# Side-chain replacements in a nanobody against a phage connector protein

The starting design is a nanobody (VHH) modelled against a helical surface of a phage gp6-like head-tail connector protein. All structures and changes in binding described here come from computation, and none has been checked by experiment.

Target sequence: MATTADQVLSDIKSYLHITWQDENTDKNLTGFINRGMARLQKTAGASLDFTVEDLPRELLFDYVRYANSQALEMFEKNFESELVSLHIEYQANSVDNSGGETTP

Starting nanobody: EVQLVESGGGLVQPGGSLTLSCAASGFAVSTSTTAWYRQAPGKKRELVAAILTTGKTVYMDSVKGRFTISRDNAKNSVYLQMNSLRAEDTAVYYCARIDLSGYLTASWGQGTLVTVSS

Here is the predicted structure of the unmutated complex.
Amino acid sequence: MATTADQVLSDIKSYLHITWQDENTDKNLTGFINRGMARLQKTAGASLDFTVEDLPRELLFDYVRYANSQALEMFEKNFESELVSLHIEYQANSVDNSGGETTP
Amino acid sequence: EVQLVESGGGLVQPGGSLTLSCAASGFAVSTSTTAWYRQAPGKKRELVAAILTTGKTVYMDSVKGRFTISRDNAKNSVYLQMNSLRAEDTAVYYCARIDLSGYLTASWGQGTLVTVSS
């Protein structure tokens, strides 16, 4: 089943040490969560379960941390190893292997 | 113009060894994650090993301990040392530059065929 932002929002707020309750903060974080899930599933080439304590969840939490700190451009650089590992781990489950290749 | 040219494939017996080479031009191998992919007939292309911009290496589980990816920045080349080869390693091997910013880049050449057969 697809993970929804609601399933991880509280834990992400705890991870970021966000103790206040604010509708705009929740909307912003929900946006970051949704973008992060889409981004990481694109890297994996498969649906991911972000509720399990494993690499997809670790990467999502740090994606949101970087996005929330306006430092998202550094995410791919700093998590290069983990993103490659994610791709390798899930490549057997890939739904699109048939010609998404591009040459410069 | 970016080019990646694979070489070193051939026929080898199970348990044998082979070294694949990838000569790159148009970019420095130190500035991008470079990887070896392979594709067996009727199967999906899969990433086998990658060497990161930092020099750190990552491998798929089935090749850990048997394959070693390395790079020579002065020769602008990437290598895959394959030991203890098995029939299931038979595939066309492709060298690729990987772009992790949003999608993966496919290999640039025709690849190099490795056949493991007794």

Numbering is sequential along each chain, without an antibody scheme. The nanobody's CDR1 and CDR2 loops meet target Glu80, Ser81, Val84 and Ile88, while CDR3 reaches target Lys42, Glu80, Val84 and His87. In the nanobody framework, Lys44 hydrogen-bonds to the backbone of target Ser94, and Leu47 rests on target His87 and Ile88.

## Round 1: L52R/G102Y

In CDR2, Leu52 lies against target Glu80, Ser81 and Val84, and in CDR3 the Gly102 backbone hydrogen-bonds to target Lys42. With arginine and tyrosine in their places, predicted binding is greatly reduced. No reliable complex emerges. Burying a charge or losing glycine's flexibility could each be responsible.

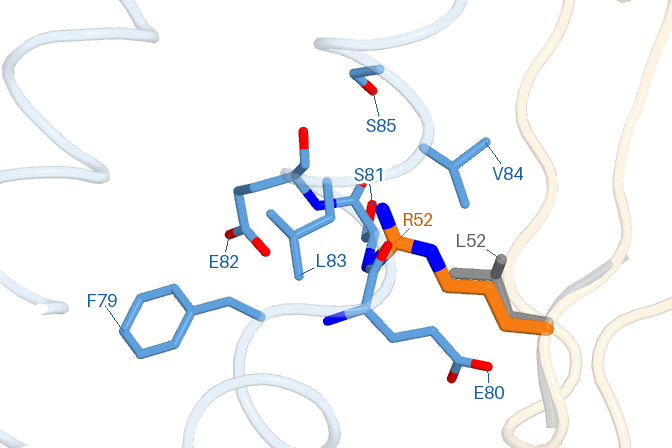
L52R laid onto the earlier pose, with the old side chain gray, the new one orange and target residues, including Glu80, Ser81 and Val84, blue. Only one of the repeated predictions is pictured each time, with dashes for its possible hydrogen bonds; the discussion ignores those that don't recur across predictions.

## Round 2: T54S/Y59L/A106L

CDR2 residues Thr54 and Tyr59 only graze target Glu80 and Ile88, respectively, and CDR3 Ala106 has no lasting contact. The modelled interaction gets weaker. The variant's placement is uncertain, and such marginal contacts do not explain the loss.

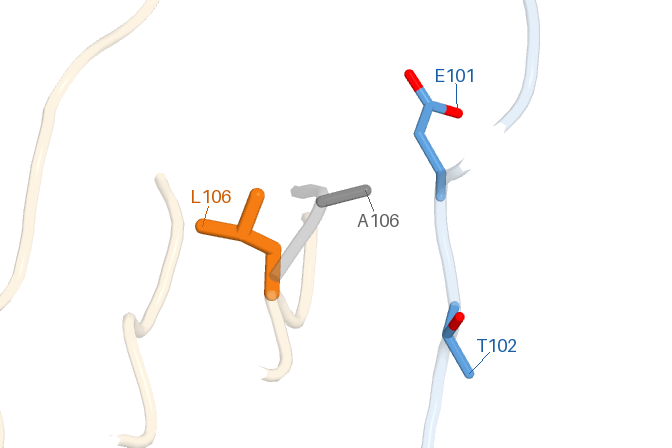
A106L laid onto the earlier pose, with target Glu101 and Thr102.

## Round 3: A50F/V58L/L104Q

In CDR2, Ala50 brushes target Val84, and Val58 sits against target Val84 and Ile88. CDR3 Leu104 rests on target His87. By the model, the triple variant is far less likely to bind. It has no dependable pose. Phenylalanine may crowd the interface, or polar glutamine may sacrifice useful packing.

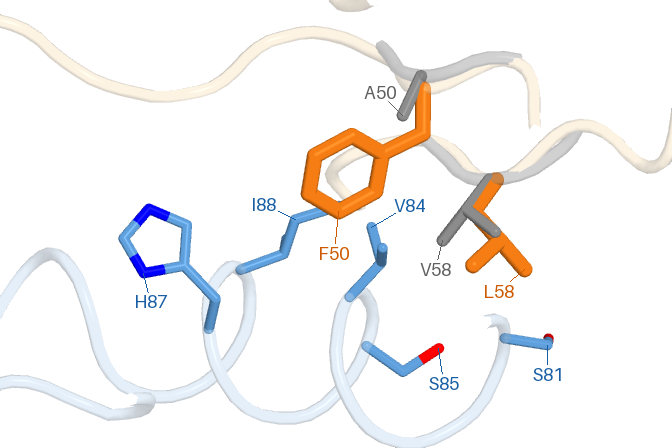
V58L and A50F laid onto the earlier pose, with target Val84, His87 and Ile88.

## Round 4: T33N/A50W/V58L

CDR1 Thr33, which hydrogen-bonds to target Glu80, changes along with the same two CDR2 residues beside target Val84. Predicted binding is sharply reduced, leaving no trustworthy contacts. Rounds 3 and 4 together suggest little room for an aromatic ring at binder position 50, although neither isolates it.

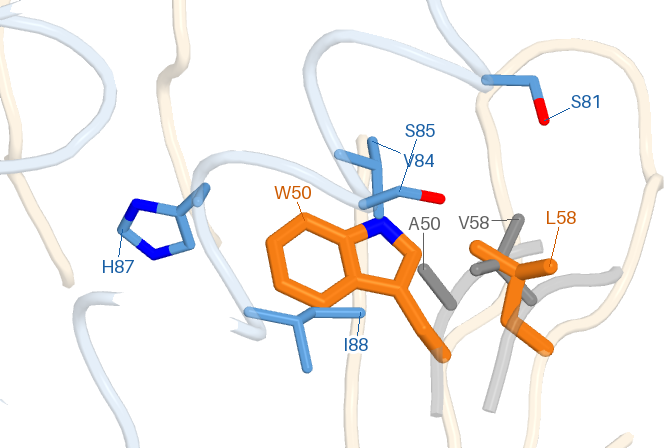
V58L and A50W, with target Val84, His87 and Ile88.

## Round 5: T33I/G102D

Binder Thr33, hydrogen-bonded to target Glu80, becomes isoleucine, and binder Gly102, whose backbone bonds to target Lys42, becomes aspartate. Predicted binding is improved, and this variant becomes the running best.

Ile33 now presses against target Glu80, while Asp102 makes no persistent contact. Glutamate has a nonpolar stretch before its charged tip, which may suit isoleucine, but neither replacement can be credited alone.

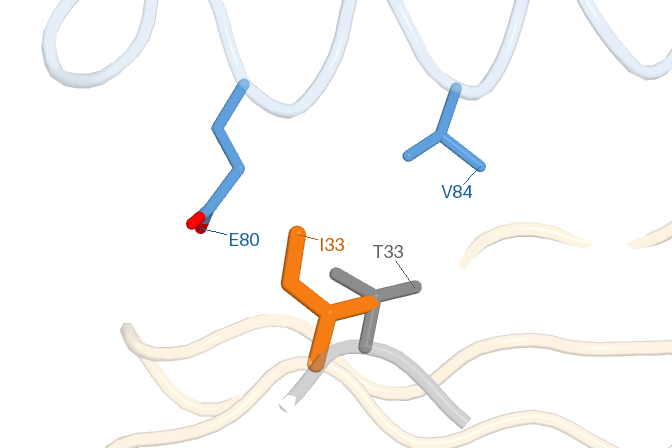
T33I, with target Glu80 and Val84.

## Round 6: L52R/Y59F

Binder Leu52, covering target Glu80, Ser81 and Val84, becomes arginine, while binder Tyr59, at the edge of target Ile88, loses its hydroxyl. The modelled interaction gets much weaker, and the nanobody cannot be placed reliably. Suspicion falls on L52R, which this round shares with round 1.

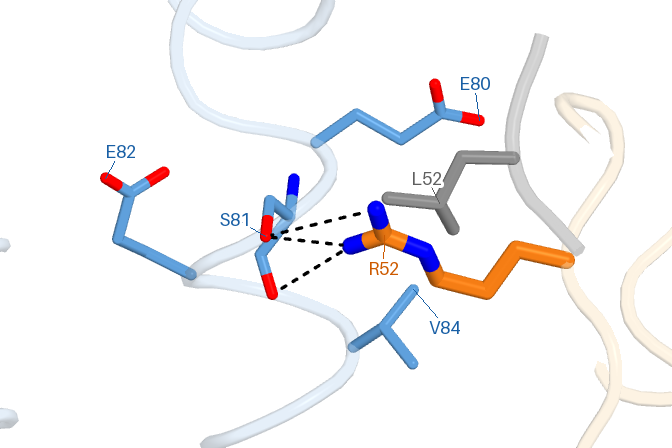
L52R, with target Glu80, Ser81, Glu82 and Val84.

## Round 7: V58S

Small, polar serine replaces binder Val58, which contacts target Val84 and Ile88. Predicted binding is essentially unchanged, so the running best keeps valine. Ser58 only skims both residues, suggesting that valine's packing contributes little.

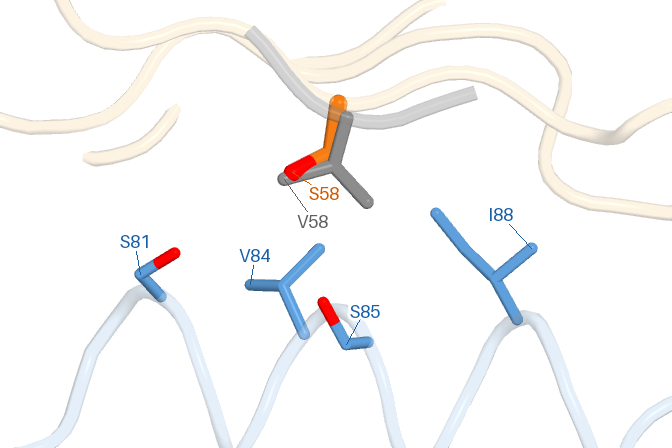
V58S, with target Val84 and Ile88.

## Round 8: T53Y/Y103Q

CDR2 Thr53 holds target Glu80 through packing and through backbone and side-chain hydrogen bonds. CDR3 Tyr103 lies along target Lys42. Replacing both makes the nanobody far less likely to bind, by the model.

Tyr53 still touches target Glu80 but loses the hydrogen bonds, and Gln103 has no stable partner. Either loss could matter, and a new contact between binder Val58 and target Ser85 apparently does not compensate.

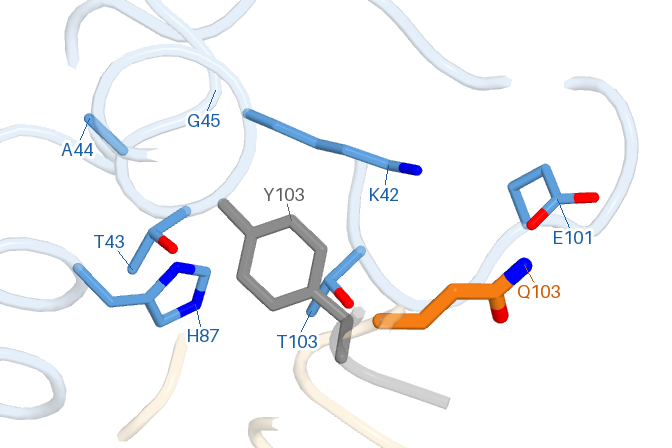
Y103Q, with target Lys42, Thr43 and His87.

## Round 9: V58L

Binder Val58, against target Val84 and Ile88, grows by one carbon to leucine. The modelled interaction gets stronger, and V58L joins the running best.

Leu58 rests on target Val84 but no longer on Ile88, so the contacts alone do not explain the gain. Its longer reach may give a closer fit. The result also suggests that the accompanying replacements caused the losses in rounds 3 and 4.

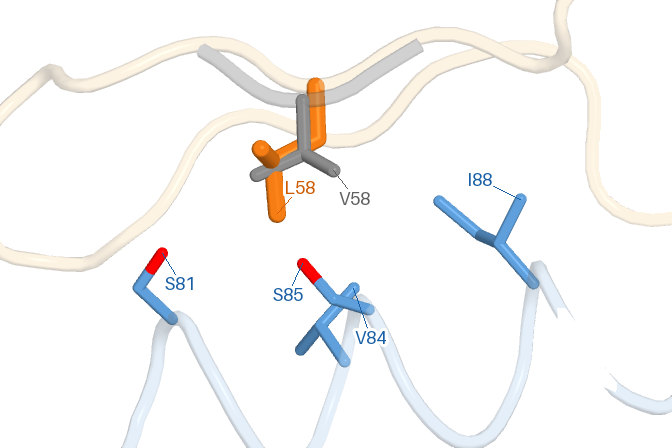
V58L, with target Val84, Ser85 and Ile88.

## Round 10: L58W

Binder Leu58, on target Val84, now becomes tryptophan. Predicted binding is greatly reduced, and no credible pose remains. Since serine, valine and leucine are all accommodated, the rigid double ring probably exceeds the available space.

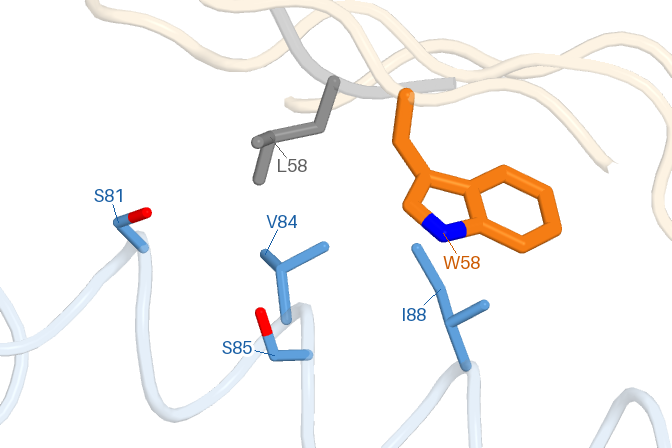
L58W, with target Val84, Ser85 and Ile88.

## Round 11: L52R

Arginine alone replaces binder Leu52 over target Glu80, Ser81 and Val84. The model rates this variant much less likely to bind and gives it no settled position. L52R is therefore enough for a large predicted loss. Despite the nearby glutamate, a long, charged side chain probably fits poorly against nonpolar target Val84.

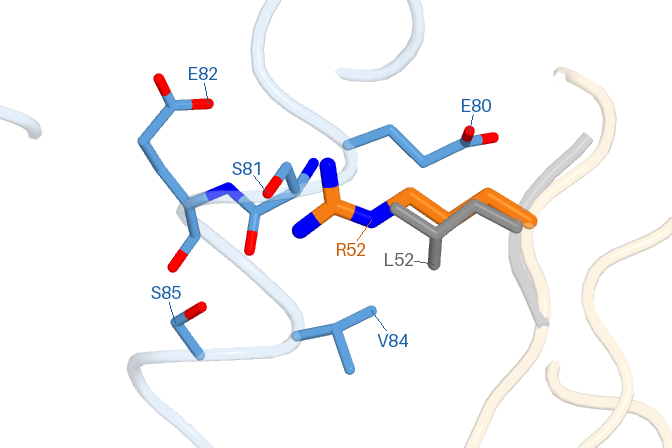
L52R laid onto the earlier pose, with target Glu80, Ser81 and Val84.

## Round 12: T54Y/D102N

Binder Thr54 and Asp102 have only glancing contact with target Glu80 and Arg39, respectively. The modelled interaction stays about the same, and neither replacement is kept. Tyr54 and Asn102 remain just as peripheral, which may be why the changes in size and charge are tolerated.

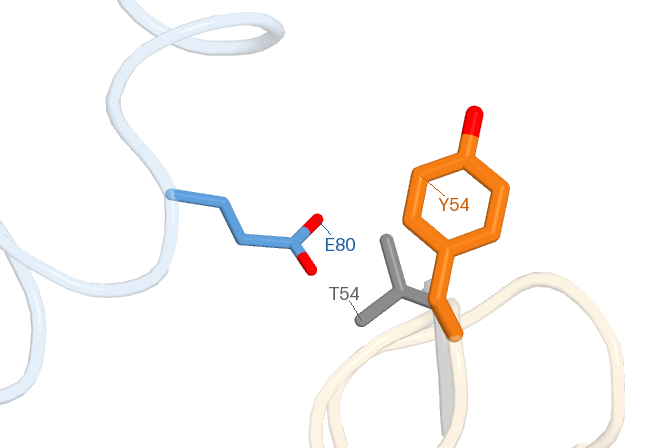
T54Y, with target Glu80.

## Round 13: S101H

Histidine replaces CDR3 Ser101, whose backbone hydrogen-bonds to target Arg39. Predicted binding is about level, so serine stays. His101 brushes target Glu76, the backbone of binder Asp102 takes over the bond to target Arg39, and binder Lys44 gains contact with target Asn97. The exchanges may roughly cancel.

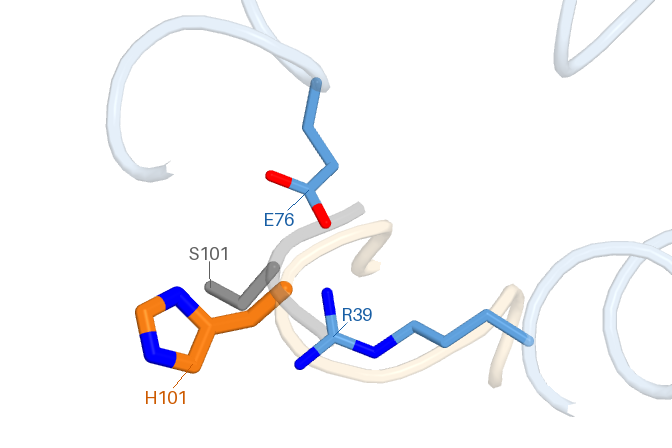
S101H, with target Arg39 and Glu76.

## Round 14: L52V/L104W/T105S

Binder Leu52 covers target Glu80, Ser81 and Val84. In CDR3, Leu104 contacts target Thr43 and His87, while Thr105 has no regular partner. Predicted binding is improved, and all three replacements enter the running best.

Trp104 spans target Thr43, Val84 and His87. Val52 keeps target Glu80 and Val84, Ser105 stays uninvolved, and binder Lys56 loses its hydrogen bond to target Ser81. Tryptophan's broad ring is a plausible source of the gain, though it is not tested alone.

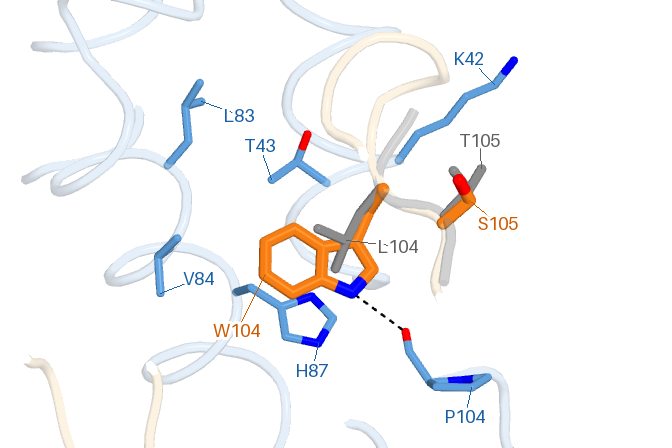
L104W and T105S, with target Thr43, Val84 and His87.

## Round 15: K56R/Y59I

In CDR2, Lys56 leans on target Ser81, and Tyr59 lightly meets target Ile88. The modelled interaction gets far weaker, with no reliable structure to interpret. Every variant altering binder Tyr59 has fared worse, so its ring may support the nanobody's own structure, but each also carries another replacement.

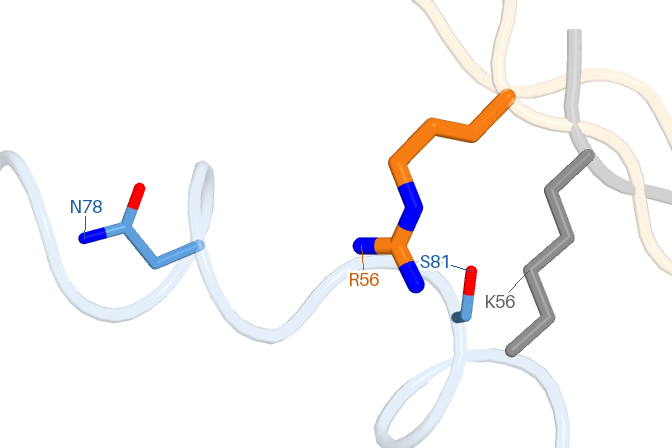
K56R, with target Asn78 and Ser81.

## Round 16: T54V/L100F

Binder Thr54 grazes target Glu80. CDR3 Leu100 nestles against target Glu76, Glu80 and Leu83, and its backbone bonds to target Arg39. Predicted binding is effectively unchanged, and the running best stands.

Val54 stays marginal, and Phe100 retains only target Glu76 and Leu83. Binder Thr53 and Lys56 also lose their packing against target Glu80 and Ser81, respectively. These contacts do not explain the even result.

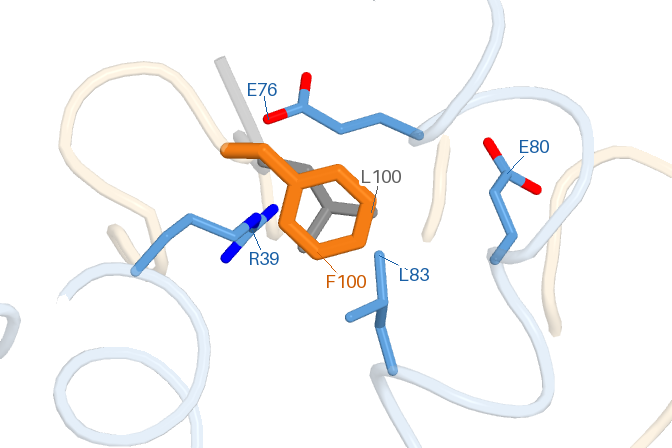
L100F, with target Arg39, Glu76, Glu80 and Leu83.

## Round 17: I33T/V52G/K56S

Three binder side chains shrink: Ile33 and Val52, both against target Glu80 and Val84, and Lys56, against target Ser81. By the model, binding becomes far less likely. No convincing pose is found, plausibly because so much nonpolar surface disappears at once.

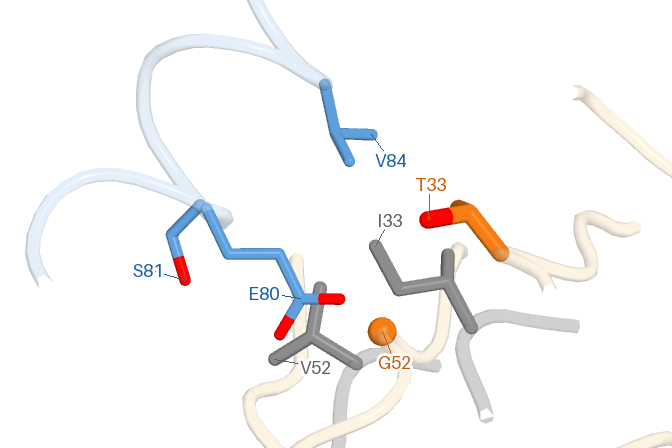
I33T and V52G, with target Glu80, Ser81 and Val84.

## What this target wants from a binder

The overall best is the round 14 design, carrying T33I/L52V/V58L/G102D/L104W/T105S. Its predicted binding is greatly improved over the start, and its interface is modelled with confidence.

Final nanobody: EVQLVESGGGLVQPGGSLTLSCAASGFAVSTSITAWYRQAPGKKRELVAAIVTTGKTLYMDSVKGRFTISRDNAKNSVYLQMNSLRAEDTAVYYCARIDLSDYWSASWGQGTLVTVSS

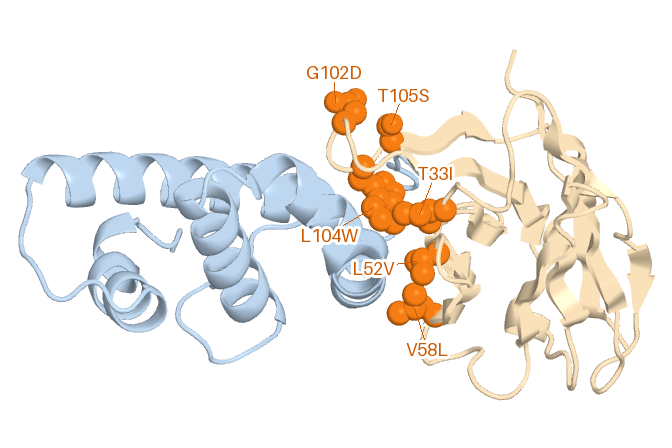
The whole final complex, with the target pale blue, the binder pale orange and side chains that differ from the start as orange spheres.

The predictions favor a nonpolar cluster around target Val84: isoleucine at binder position 33, a compact aliphatic residue such as valine at 52, leucine at 58, and tryptophan at 104, which also reaches target Thr43 and His87. Among these, only the gain from Leu58 is isolated.

Around this cluster, the favored design keeps binder Thr53 hydrogen-bonded to target Glu80, Leu100 against target Glu76, Glu80 and Leu83, and Tyr103 along target Arg39 and Lys42. Framework Leu47 and Lys44 extend the interface along the target helix from His87 to Val95, while framework Tyr37 and Trp108 meet target Pro104. Binder positions 54, 101 and 102 appear more permissive.

The predictions most clearly disfavor arginine at binder position 52 and tryptophan at 58. With less certainty, since the replacements come in groups, they also argue against aromatic rings at 50, replacing Thr53, Tyr59 or Tyr103, and shrinking positions 33, 52 and 56 together.